The binder covers a largely hydrophobic surface, where helices rich in leucine, valine and phenylalanine lie beside loops that carry a tryptophan and a few polar side chains. This surface belongs to a glycosyltransferase subfamily 4-like N-terminal domain-containing protein from Phaeodactylibacter.

Target sequence: MPKDSHVAVVVPYRFVPPHNGGHKAAFGLCRFLAERTRLTAISTPDNTDDAAPFQLKGLLSSGVARYVLPGGAMRISRYFKENGVGHCIAFQPFIALLLYWPCNRQEVKLSIYIQNLEYQRFRSMGKAWWPLVFAVEWLAFRLAHHLYFISPDEVGPGQQAFGLLPEKCSVLPYGTPHPCQPERQRARASIRQKHGYGEEECLIIFFGPQTYQPNLEAVVRIIEHIEPAFRQMADFPYRFLICGGGLPAQYDKLRAYQNVEYLGYVEDIEAYVQAADLMVNPVNSGGGVKTKLVEAIALGTTVVSSYTGALGVRPQACGPKLRRVADEDYPAFAETLLQCFREGRVPTPTTFYETYYWGNIVQSVSG

Starting minibinder, 66 residues: MLTIDEAVKRFLKKVEKAKKNPKYKKIFEKFSVPDLFAYFINVYYSFGDELTAKEADELIDYLLNM

All structures and binding effects here are predicted by computation, and none is measured. Each round mutates the binder and compares the variant with the running best, initially the starting design.

## Round 1: position 35

Binder Asp35, in helix 3, grazes target Leu97 and Leu139. Is the p.Asp35Val variant predicted to be worse at binding than the running best?

No, it is predicted to be far better, and the mutation is carried forward. Val35 only brushes target Leu97 and Leu98. Binder Leu59 gains contact with target Val64, while binder Ser46 loses a hydrogen bond to the backbone of target Pro12. With so little packing by the valine, the benefit may come from removing a charge beside hydrophobic leucines.

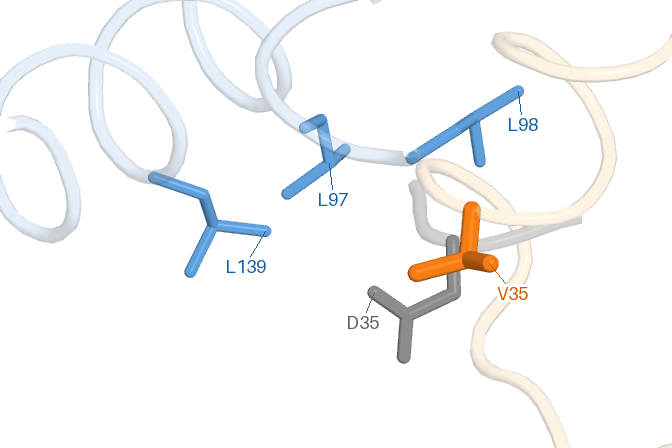
The p.Asp35Val site with target Leu97, Leu98 and Leu139, showing the old side chain in gray, the new in orange and target residues in blue. The close-ups each come from a single predicted structure, whose polar contacts are dashed; only those that persist from model to model count as bonds in the text.

## Round 2: positions 39, 62 and 66

Binder Tyr39 rests on target Leu98, binder Tyr62 rests on target Ala65 and Val68, and binder Met66 has no stable partner. What is the predicted effect of p.Tyr39Val, p.Tyr62Met and p.Met66Leu on binding?

Negative, and strongly so; the running best stands. Val39 just reaches target Leu98, Met62 meets target Val64 and Ala65, and Leu66 grazes target Val68. Valine may be too short for position 39, though any of the three mutations could contribute.

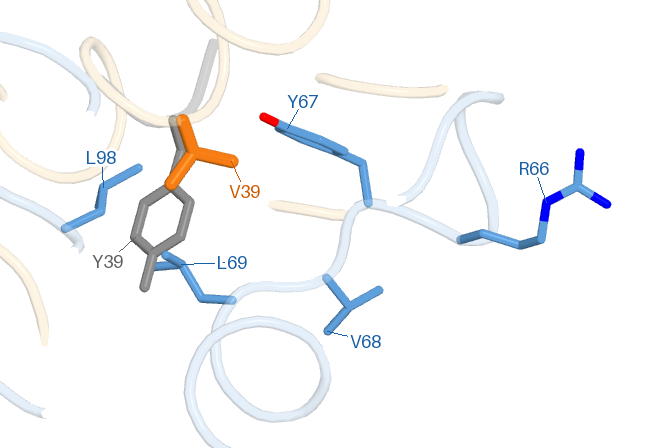
The p.Tyr39Val site with target Arg66, Tyr67, Val68, Leu69 and Leu98.

## Round 3: position 41

Binder Ile41, in helix 3, lies against target Phe94. Is p.Ile41Met likely to harm binding?

No, it is predicted to be beneficial, and it joins the running best. Met41 keeps the same partner, and binder Val33 now meets target Leu132. An unbranched, flexible side chain may fit the aromatic ring more comfortably and let the helix settle.

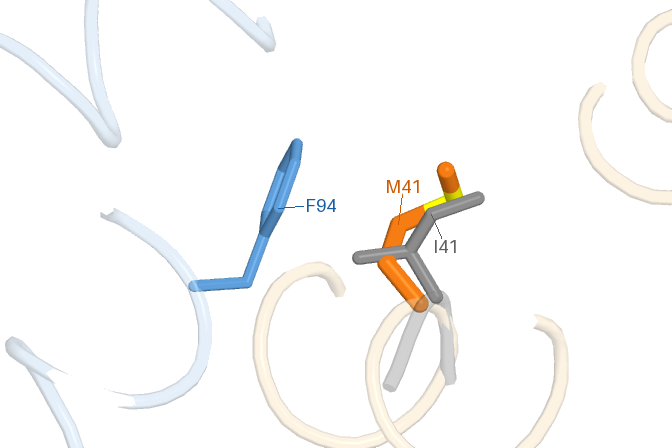
The p.Ile41Met site with target Phe94.

## Round 4: position 38

Binder Ala38, in helix 3, also sits against target Phe94. Assume p.Ala38Asp is introduced. Is binding predicted to drop?

Yes, it is predicted to drop, so alanine stays. Asp38 touches target Phe94, Leu97 and Val136, while binder Phe37 trades target Phe94 for Val136 and binder Val33 leaves target Leu132. Burying a larger, charged group among nonpolar residues probably costs more than the added contacts repay.

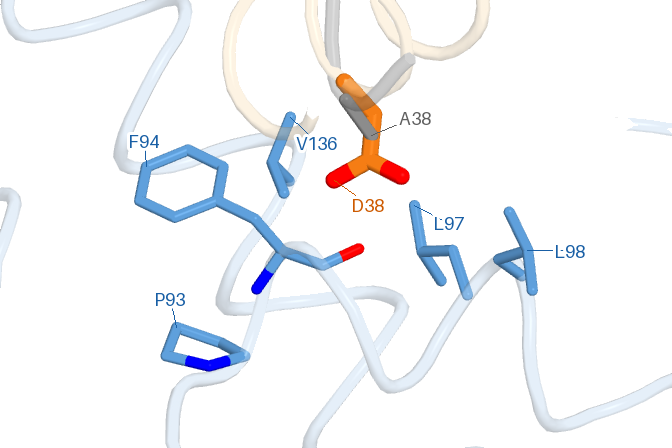
The p.Ala38Asp site with target Phe94, Leu97, Leu98 and Val136.

## Round 5: positions 39, 47 and 59

In binder helix 3, Tyr39 contacts target Leu98 and Phe47 contacts target Gly63. Binder Leu59, in helix 4, has no lasting contact at this stage. Would p.Tyr39Met, p.Phe47Arg and p.Leu59Ser make the binder better?

Probably, yes: predicted binding improves, and all three are kept. Met39 reaches both target Leu69 and Leu98, Arg47 finds no stable partner, and Ser59 brushes target Val64 and Ala65. A flexible hydrophobic chain bridging the leucines is a plausible reason, but its effect is not isolated.

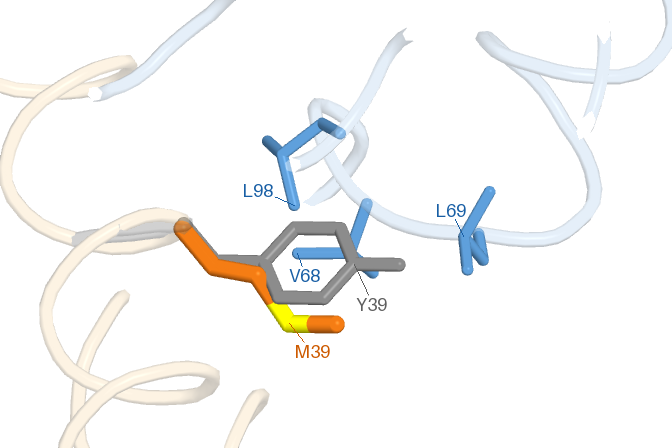
The p.Tyr39Met site with target Val68, Leu69 and Leu98.

## Round 6: positions 38, 55 and 62

Binder Ala38 nestles against target Phe94 and Val136. In binder helix 4, Glu55 has no regular partner and Tyr62 touches target Ala65. Is the variant with p.Ala38Ile, p.Glu55Ile and p.Tyr62Ile expected to bind worse than the running best?

Yes, far worse in the prediction, and it is set aside. It cannot be placed reliably on the target, so its contacts are unknown. Crowding at position 38 would fit the aspartate result too, but the other mutations may share the blame.

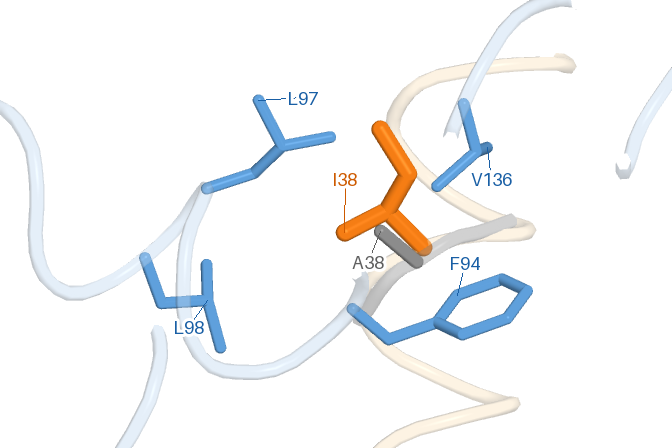
The p.Ala38Ile site with target Phe94, Leu97, Leu98 and Val136.

## Round 7: position 55

Binder Glu55 makes no persistent contact with the target. What is the computed effect of p.Glu55Asp on binding?

Neutral, so glutamate remains. Asp55 meets target Val64, and binder Phe37, Ala38 and Arg47 pick up target Val136, Leu97 and Ser62, respectively. The swap preserves the charge, and the added contacts bring no clear benefit.

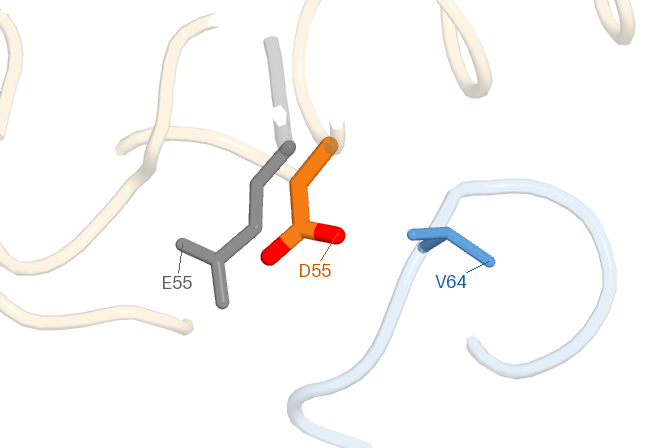
The p.Glu55Asp site with target Val64.

## Round 8: position 63

Binder Leu63, in helix 4, has no consistent target partner. Is p.Leu63Glu likely to be harmful to binding?

No, it is predicted to be neutral, and the running best is unchanged. Glu63 does not engage the target either, so its charge can presumably stay in water.

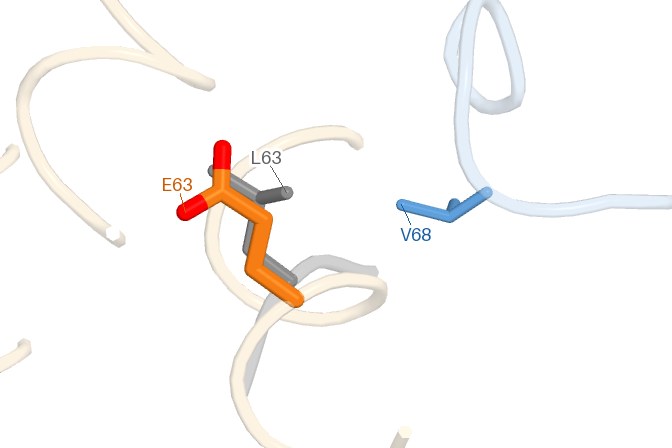
The p.Leu63Glu site with target Val68.

## Round 9: position 62

Binder Tyr62 leans on target Ala65. Suppose p.Tyr62Phe removes its hydroxyl group. Is binding predicted to drop?

No, it is predicted to stay level, and tyrosine is retained. Phe62 contacts target Ala65, Arg66 and Pro70. The hydroxyl appears dispensable when the ring remains.

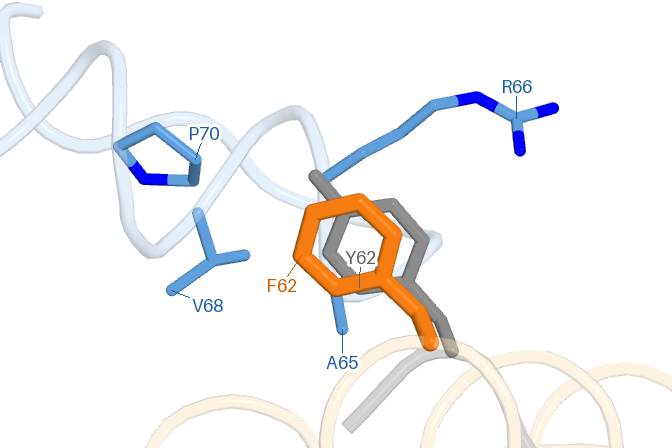
The p.Tyr62Phe site with target Ala65, Arg66, Val68 and Pro70.

## Round 10: positions 5, 12 and 66

In helix 1, binder Asp5 lies against target Lys127 and hydrogen-bonds to target Trp129, which binder Leu12 also touches. The binder's terminal Met66 grazes target Leu69. Would p.Asp5Tyr, p.Leu12Ile and p.Met66Leu improve the binder?

Probably not; predicted binding is far worse, and none is kept. No dependable bound arrangement emerges. Disrupting the hydrogen bond and packing around target Trp129 could explain this, although p.Met66Leu also features in the large loss of round 2.

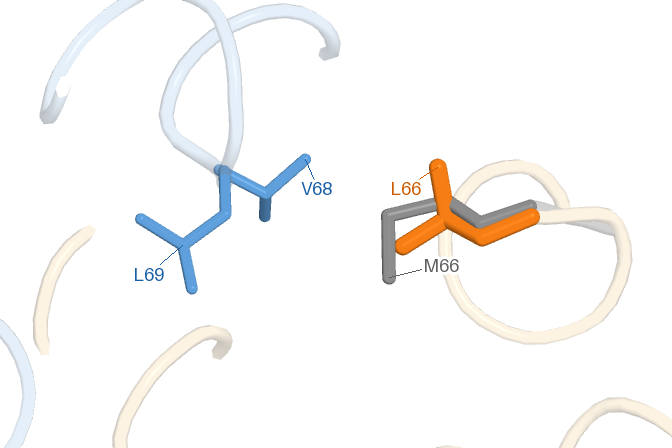
The p.Met66Leu site with target Val68 and Leu69, with the variant overlaid on the earlier design's pose.

## Round 11: position 43

Binder Val43, in helix 3, has no sustained target contact. Is the p.Val43Leu variant predicted to bind worse than the running best?

No, they are comparable in the prediction, and valine stays. Leu43 only skims target Ser62 and Gly63, which probably offer little hydrophobic surface to bury.

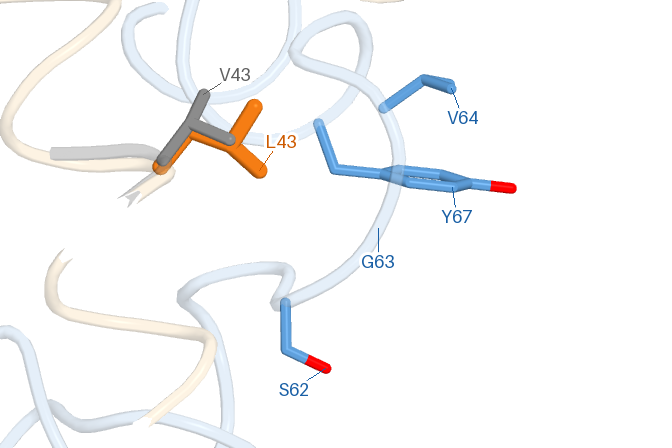
The p.Val43Leu site with target Ser62, Gly63, Val64 and Tyr67.

## Round 12: positions 37, 42 and 43

Binder Phe37 sits among target Phe94, Trp129, Leu132 and Val133. Binder Asn42 hydrogen-bonds to the backbone of target Phe94 and Ile95, and touches both along with target Leu98. Binder Val43 has no firm partner. What is the predicted effect of p.Phe37Arg, p.Asn42His and p.Val43Ala on binding?

Sharply negative, so the running best holds. The variant's position on the target is too uncertain to read contacts from. Arginine would put a charge in a hydrophobic cluster, and histidine may not reproduce asparagine's hydrogen bonds, but their effects cannot be separated.

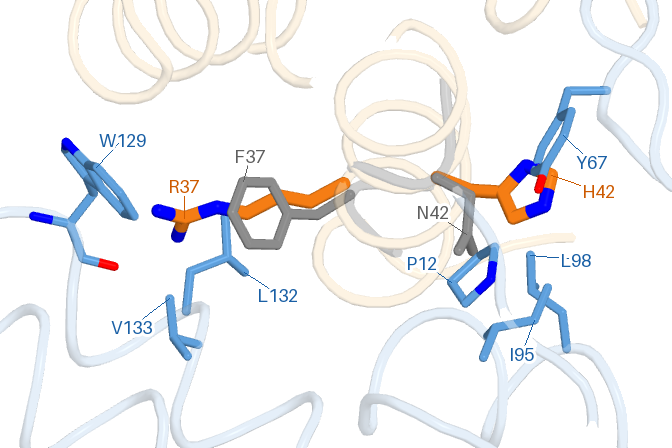
The p.Asn42His and p.Phe37Arg sites with target Ile95, Leu98, Trp129, Leu132 and Val133, with the variant overlaid on the earlier design's pose.

## Round 13: position 43

Binder Val43 still lacks a regular partner. Is the bulkier p.Val43Tyr likely to harm binding?

No, the prediction is neutral, and the mutation is not adopted. Tyr43 lies against target Gly63 and Val64. Together with the leucine result, this suggests an edge position that accepts larger side chains without rewarding them.

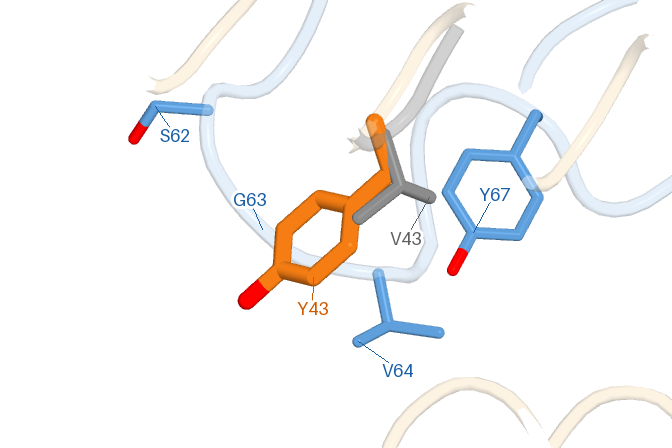
The p.Val43Tyr site with target Ser62, Gly63, Val64 and Tyr67.

## Round 14: positions 39, 59 and 66

Binder Met39 spans target Leu69 and Leu98, binder Ser59 brushes target Val64 and Ala65, and binder Met66 grazes target Leu69. Assume p.Met39Tyr, p.Ser59Leu and p.Met66Arg are introduced. Is binding predicted to drop?

Yes, it is predicted to drop, and all three are discarded. Tyr39 contacts only target Leu69, Leu59 meets target Tyr67, and Arg66 skims target Pro70. Binder Asn42 loses its packing against target Phe94 and its hydrogen bonds to the target backbone. The rigid tyrosine, one helical turn away, may displace it, though no single mutation is isolated.

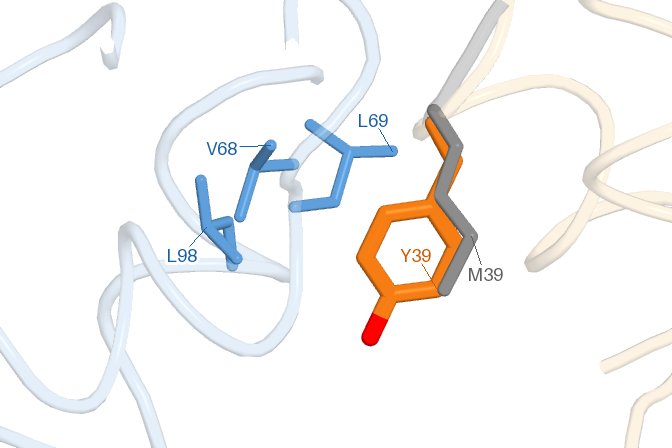
The p.Met39Tyr site with target Val68, Leu69 and Leu98.

## What the target favors

The overall best is the round 5 design, which carries p.Asp35Val, p.Tyr39Met, p.Ile41Met, p.Phe47Arg and p.Leu59Ser. It is predicted to bind far better than the start, with a confidently modelled interface.

Its sequence: MLTIDEAVKRFLKKVEKAKKNPKYKKIFEKFSVPVLFAMFMNVYYSRGDELTAKEADESIDYLLNM

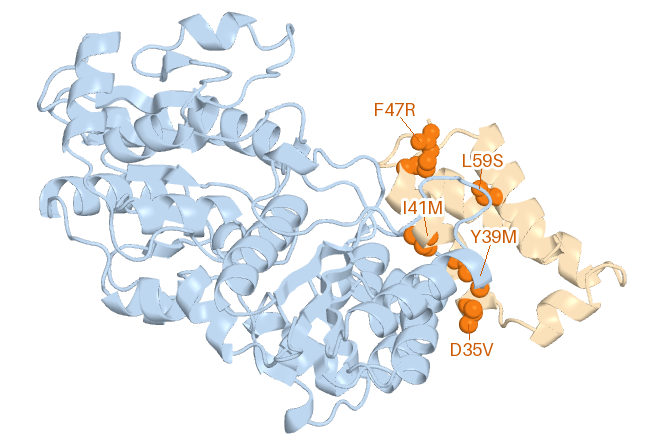
The whole complex, with the target in pale blue, the binder in pale orange and side chains that differ from the start as orange spheres.

The predictions favor a binder whose helix 3 covers the hydrophobic patch around target Phe94. That means an aromatic Phe37, a small Ala38, a flexible Met41 and probably Met39, an uncharged Val35, and Asn42 to hydrogen-bond with the target backbone. Binder Val33, Pro34 and Tyr45 extend this surface. From helix 1, binder Ile4, Val8 and Leu12 gather around target Trp129, while binder Asp5 hydrogen-bonds to it. Single mutations support the preferences at positions 35, 38 and 41; the rest are inferred from contacts or combined changes.

Binder positions 43, 55, 62 and 63 tolerate the single substitutions tried, with no predicted gain. The predictions argue against charge beside the hydrophobic patch and, less certainly, against bulk at position 38, a short side chain at 39, or loss of the hydrogen bonds made by binder Asp5 and Asn42.